# Antibody mutations against a bacterial DUF1905 protein

Target, a bacterial DUF1905 domain-containing protein: MRYNLRGKVWIYPGEAAWRFVNVSKQAARDIKENFGDSRRGFGSIPVTVKVGKTIWNTSIFPDSRSGTYLLPLKKEVRVEEGILAGKQLRYALTIRT

Starting antibody Fv: VH: QVQLVQSGAELKKPGSSVKVSCKASGYTPFFQLINWVKQAPGQGLEWIGRIDLGSGTTHYNQDFKDKATLTVDKSTNTAYMELSSLRSEDTAVYYCARQFLRALYDWGQGTLVTVSS VL: DIQMTQSPSTLSASVGDRVTITCKASENIDDDLSWYQQKPGKAPKLLIYGASTLQTGVPSRFSGSGSGTDFTLTISSLQPDDFATYYCGQNYDEPITFGQGTKVEVK

Computed backbone of the complex, before any changes:
Amino acid sequence: MRYNLRGKVWIYPGEAAWRFVNVSKQAARDIKENFGDSRRGFGSIPVTVKVGKTIWNTSIFPDSRSGTYLLPLKKEVRVEEGILAGKQLRYALTIRT
Amino acid sequence: QVQLVQSGAELKKPGSSVKVSCKASGYTPFFQLINWVKQAPGQGLEWIGRIDLGSGTTHYNQDFKDKATLTVDKSTNTAYMELSSLRSEDTAVYYCARQFLRALYDWGQGTLVTVSS
Amino acid sequence: DIQMTQSPSTLSASVGDRVTITCKASENIDDDLSWYQQKPGKAPKLLIYGASTLQTGVPSRFSGSGSGTDFTLTISSLQPDDFATYYCGQNYDEPITFGQGTKVEVK
């Protein structure tokens, strides 16, 4: 299942300057309903992400505060694609089964 | 920074129970998953389970499902682990640890539970 | 359950030595492996997550490598502060499981 998404990039306080984007509420609801029963370690859901020309594998993590999932943005991808905190990010998310 | 402070050491008789607390301070938006880990004397680490401080949702290692009960008090930001029907093999240091992403980032100081007749 | 096997169980080394500790998973865990350091009477401390990413404040003499089933922790030049027990832990599937530990002690 592939999702074409947008979200504002933000900086997580307190850890190694991690950057995140929240999966939209609508997509998060659909993902939780269809894939949320996985017993993956730490409750994560494995995904493939595409931003611009960069494709990489990572996971999304449930965020009880927002009721959505967090997508971590690793430094290599941020540098390659010019991803900046406070800006909107367009990305494609594909659930890996 | 997040700190986890656990309750003090406990000396218990076989057949009794114990409740260990783990109070989180230095709140962050994503500090919600507390894991519990057992370390018997001279032994390695064994995962007991985790609890989401926000929802109270629990996941248990099957080996501990009938031994440990995890609860939360959201008003005090405190996780609890209760061990029932204590036996000598339950003697260990018990740690709480905050999960962030794919790792246990912050650990409590540990609580020694000694079960002795 | 995913079994994690560390080797060696005990390693005698001197300050300045290059120390290598291995961790093998019974099945593929991608890069979902962490390394922890524990000193006597203290809680474990996260050193490395995602197999190779150093936690903030961890000295650069520590490095991690591997993916799939075979992982390595390396200390390039052992320091007095590095005598401790080291654990690998997988965070791929529940239950979360740890290696048996490797004690690095003074030669």

The site combines strand residues W10, F20, S59, F61 and L70 with loop residues including Y12, E15, W18, R40 and F42. Target residues have no prefix, while H: and L: mark the antibody's heavy and light chains, each numbered sequentially.

All structures and binding effects here are computational predictions, with no experimental measurements behind them. Each design is made from, and compared with, the best so far, called the working design.

## H:F100G and L:E94S

H:F100G with L:E94S leaves predicted binding about the same. Glycine in CDR-H3 gives up the ring's packing against Y12, E15, W18 and F20, while L:94 in CDR-L3 remains peripheral. New hydrogen bonds to the G41 backbone may compensate. The starting antibody remains the working design.

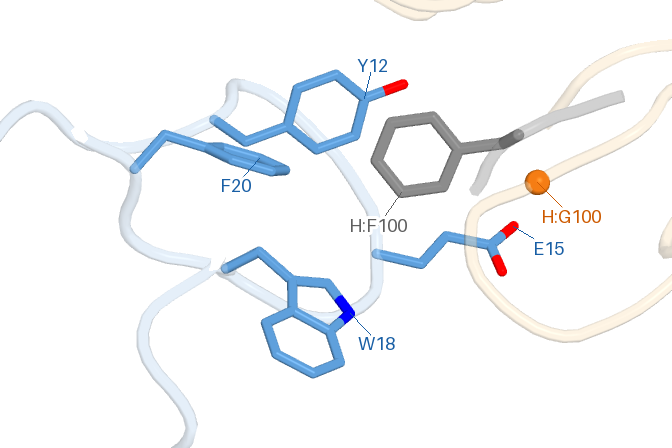
H:F100G near Y12, E15, W18 and F20, with the old side chain gray, the new orange and target residues blue. These views use one predicted model apiece and draw its polar contacts as dashes; the text follows the consensus of the predictions, so the two can differ.

## H:D106T and L:Y92L

Pairing H:D106T with L:Y92L makes little difference by the score. Threonine removes a CDR-H3 negative charge close to E15. Leucine in CDR-L3 preserves packing on R40 and the backbone bond to G41, but loses the hydrogen bond to R40. Gain and loss may cancel, and neither mutation is kept.

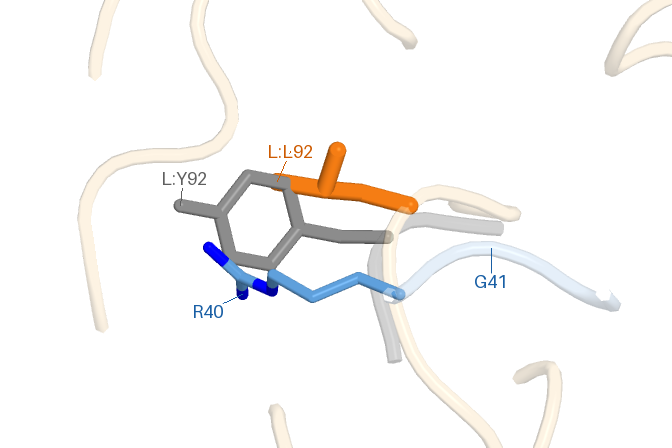
L:Y92L beside R40 and G41.

## H:F30S, H:F100Y, H:L101P and L:N91G

Together, H:F30S, H:F100Y, H:L101P and L:N91G are predicted to diminish binding. The original residues cover W10, Y12, W18, F20, F42 and F61, so disrupted aromatic packing is a plausible cause. No reliable pose emerges to test that idea, and the set is dropped.

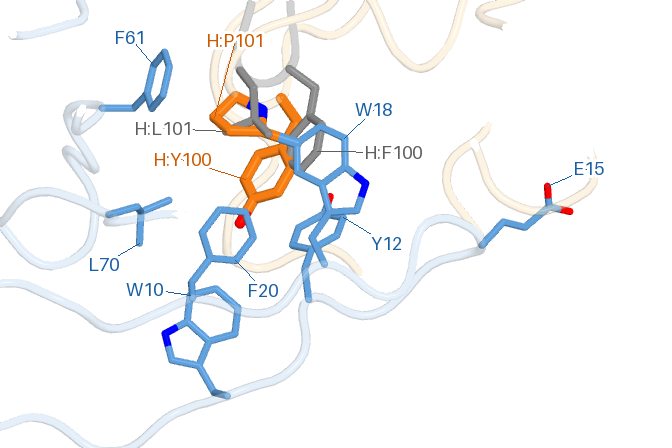
H:F100Y and H:L101P among W10, Y12, W18, F20 and F61.

## H:L101T, L:Y49L and L:Y92F

The combination of H:L101T, L:Y49L and L:Y92F is far inferior by the score and is discarded. Threonine offers less nonpolar surface to W18, F20 and F61. Framework L:49 and CDR-L3's L:92 lose the hydroxyls that could bond to W18 and R40. With the pose uncertain, these explanations remain tentative.

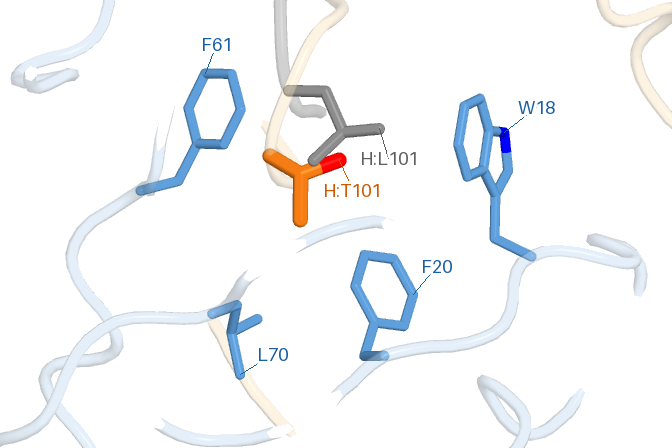
H:L101T near W18, F20, F61 and L70.

## H:F30L and H:R102H

H:F30L plus H:R102H is predicted to boost binding, giving a new working design. In a shifted pose, the CDR-H1 leucine retains Y12 and L70, trades W10 and D63 for F20, and adds a backbone hydrogen bond to Y12. The CDR-H3 histidine still lies against F42 and F61 but bonds to S44 instead of S59. L:D31 also gains a salt bridge with K74. The more compact side chains may let the loops settle better.

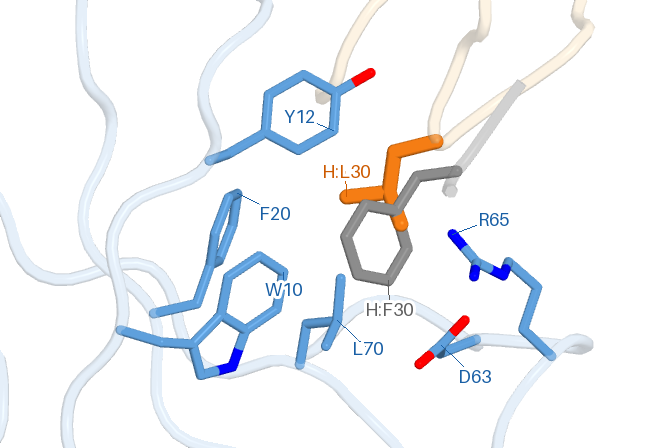
H:F30L among W10, Y12, F20, D63 and L70.

## H:L33W and L:Y92T

With H:L33W and L:Y92T, expected binding hardly moves. Tryptophan in CDR-H1 rests on F42 as leucine did, and threonine still contacts R40 without tyrosine's hydrogen bond. Both positions appear tolerant of size changes, but neither mutation is retained.

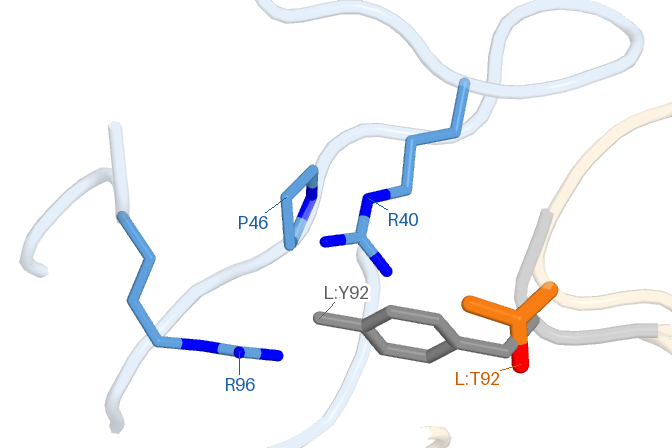
L:Y92T with R40, P46 and R96.

## H:T57D and H:Y105S

Introducing H:T57D and H:Y105S is expected to help, and both are carried forward. H:57 in CDR-H2 makes no lasting contact either way, and serine in CDR-H3 forfeits a hydrogen bond to W18. The benefit may be indirect: the pose shifts, bringing H:Y27 onto Y12, H:L30 onto W10 and H:F31 onto F20, although the K74 salt bridge is lost.

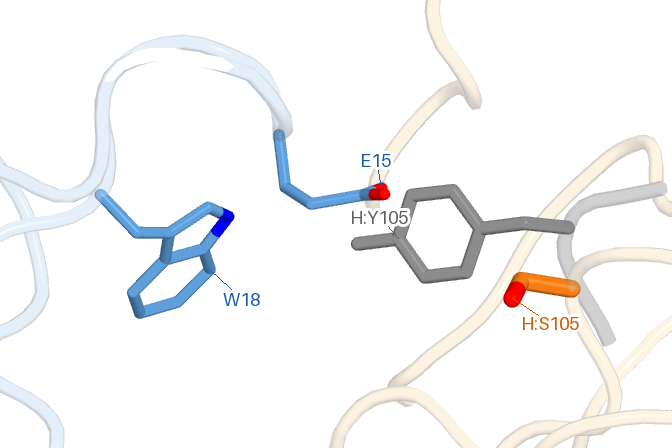
H:Y105S near E15 and W18.

## H:H102I and L:Y92Q

H:H102I with L:Y92Q is predicted to diminish binding sharply, so the working design stands. Glutamine reproduces tyrosine's contacts with R40 and G41. Isoleucine keeps F61 but cannot replace histidine's hydrogen bond, here made to S59. This suggests that H:102 needs a polar group, though it is not changed alone.

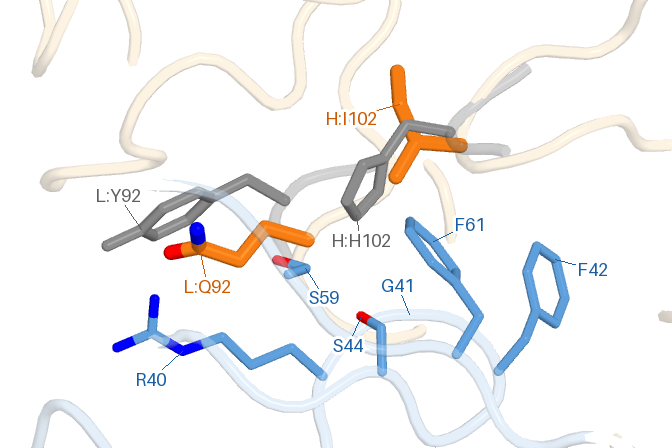
H:H102I and L:Y92Q with R40, G41, S44, S59 and F61.

## H:A103L and L:E94L

Two leucines, H:A103L and L:E94L, give an inferior design by the score and are left behind. The one in CDR-H3 finds no stable partner. The other touches R40 and G41 but loses glutamate's hydrogen bond to the F42 backbone. CDR-H1 also loses packing on W10 and F20, which may contribute.

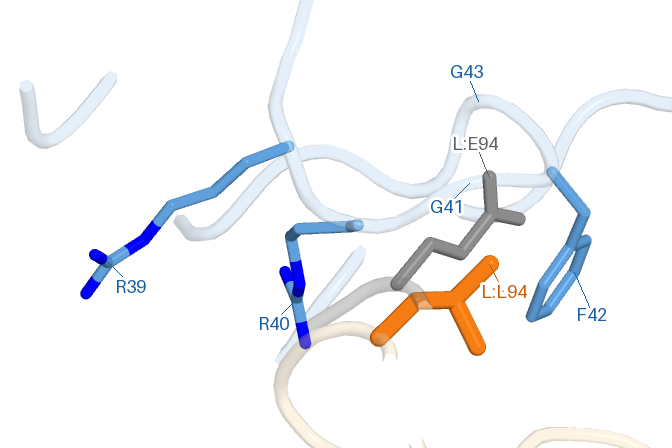
L:E94L beside R40, G41 and F42.

## H:R98Y and L:Y49H

Combining H:R98Y with L:Y49H is expected to hurt considerably, and neither is adopted. In CDR-H3, tyrosine only grazes Y12 where arginine had no persistent contact. The shorter histidine at L:49 loses both the hydrogen bond and close packing with W18, a likely contributor.

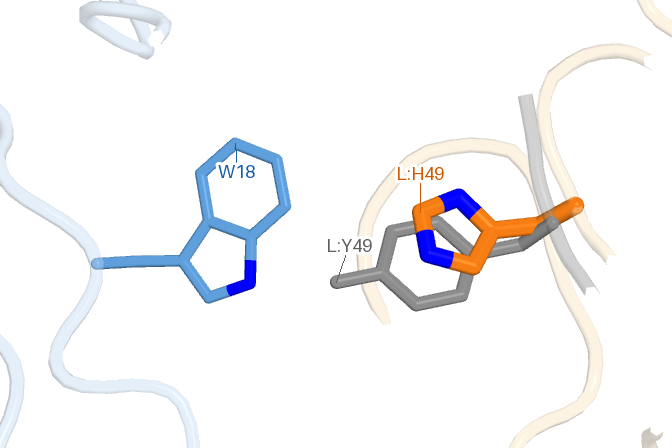
L:Y49H next to W18.

## H:T28D, H:P29S, L:L33V and L:E94G

The set H:T28D, H:P29S, L:L33V and L:E94G is superior by the score and becomes the working design. As the pose shifts, two marginal CDR-H1 positions engage: aspartate packs and hydrogen bonds with Y12, and serine meets R65. L:33 in CDR-L1 stays out of contact. Glycine surrenders the contacts with G41 and F42, so the CDR-H1 gains may outweigh that loss.

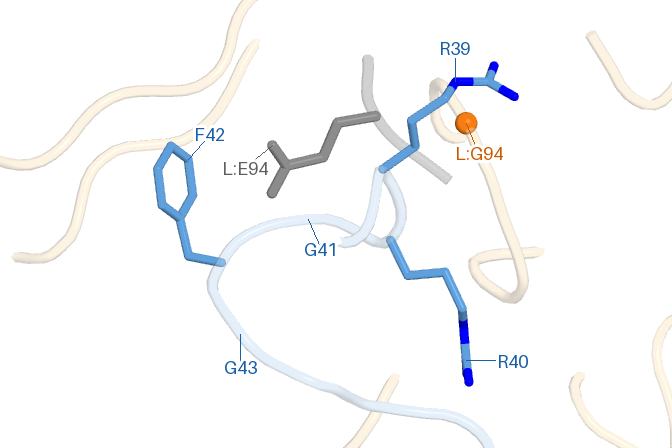
L:E94G beside R39, G41 and F42.

## H:S29A, H:Q32T, H:R50L and L:N91F

Predicted binding diminishes with H:S29A, H:Q32T, H:R50L and L:N91F, which are set aside. Alanine loses R65, threonine packs against S64, and phenylalanine just brushes F42. Leucine in CDR-H2 contacts F42 as arginine did. The antibody adopts a different pose, so these local changes do not clearly explain the result.

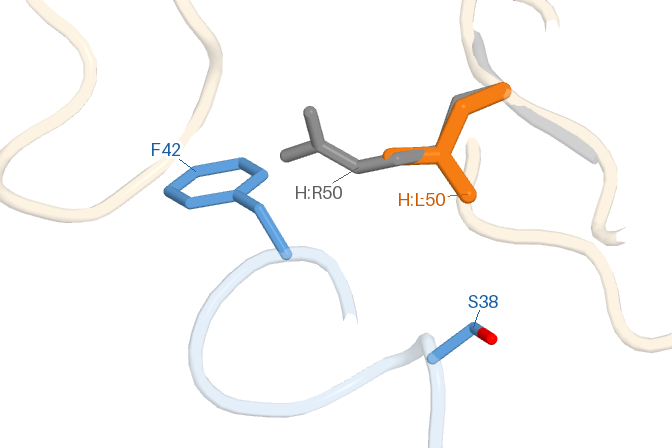
H:R50L near S38 and F42, with the old binder laid onto the new pose.

## H:Q32P, L:Q55H and L:D93A

H:Q32P, L:Q55H and L:D93A are predicted to boost binding, and all are kept. Proline gives up a faint S64 contact, and alanine loosens contact with R40. In CDR-L2, histidine packs and hydrogen bonds with E15, which glutamine did not engage, and L:Y49 and L:T56 join in. E15 loses its salt bridge with H:R98 but also escapes the like charge of H:D106. Light-chain hydrogen bond donors may suit this carboxylate better.

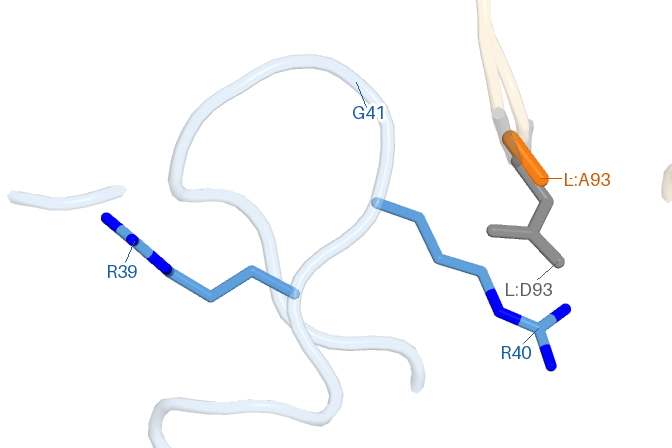
L:D93A near R39, R40 and G41.

## H:L30V, H:L101V, L:D31S and L:Y49D

Taken together, H:L30V, H:L101V, L:D31S and L:Y49D are expected to hurt greatly and are not kept. The shorter valine at H:30 loses W10, D63 and L70, whereas that at H:101 retains its aromatic partners. Serine in CDR-L1 removes the K74 salt bridge, which had re-formed. Aspartate loses the hydrogen bonds to E15 and W18 and may repel E15.

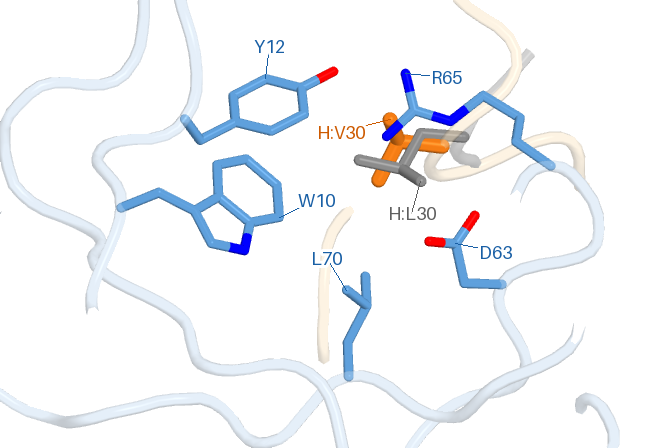
H:L30V among W10, Y12, D63, R65 and L70.

## L:D30S and L:Y49F

L:D30S with L:Y49F is inferior by the score, leaving the working design unchanged. Serine removes a CDR-L1 salt bridge with R96. Phenylalanine still packs on W18, but without the hydroxyl it bonds to neither W18 nor E15, and L:T56 also releases E15. Either loss could account for the decline.

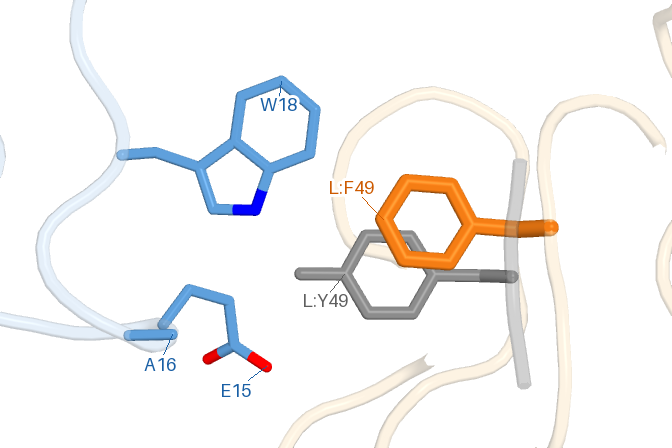
L:Y49F near E15, A16 and W18.

## The final design

The best design carries H:T28D, H:P29S, H:F30L, H:Q32P, H:T57D, H:R102H, H:Y105S, L:L33V, L:Q55H, L:D93A and L:E94G. It is far superior to the start by the score, with a confidently predicted interface.

Final sequence: VH: QVQLVQSGAELKKPGSSVKVSCKASGYDSLFPLINWVKQAPGQGLEWIGRIDLGSGDTHYNQDFKDKATLTVDKSTNTAYMELSSLRSEDTAVYYCARQFLHALSDWGQGTLVTVSS VL: DIQMTQSPSTLSASVGDRVTITCKASENIDDDVSWYQQKPGKAPKLLIYGASTLHTGVPSRFSGSGSGTDFTLTISSLQPDDFATYYCGQNYAGPITFGQGTKVEVK

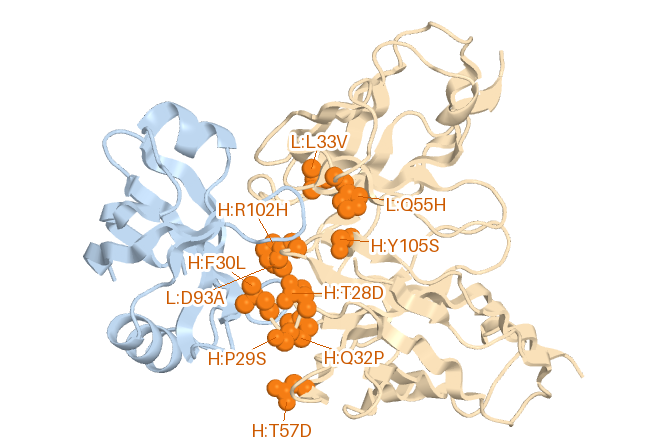
The final complex, with the target pale blue, the binder pale orange and side chains that differ from the start as orange spheres.

## What this target wants

The predictions favor hydrophobic side chains over the aromatic patch: H:L30 and H:F31 around W10, Y12, F20 and L70, and H:L101 against W18, F20 and F61. Nearby they favor polar partners, with H:D28 for Y12 and histidine at H:102 for S44 or S59. L:Y49 bridges W18 and E15, supported at E15 by L:H55 and L:T56, while L:D30 and L:D31 complement R96 and K74. H:33, H:100 and L:92 appear more forgiving.

Because mutations always come in groups, individual preferences are inferences. The predictions argue against replacing L:Y49, shrinking H:30 or H:101 below leucine, making H:102 purely hydrophobic, or removing the CDR-L1 aspartates.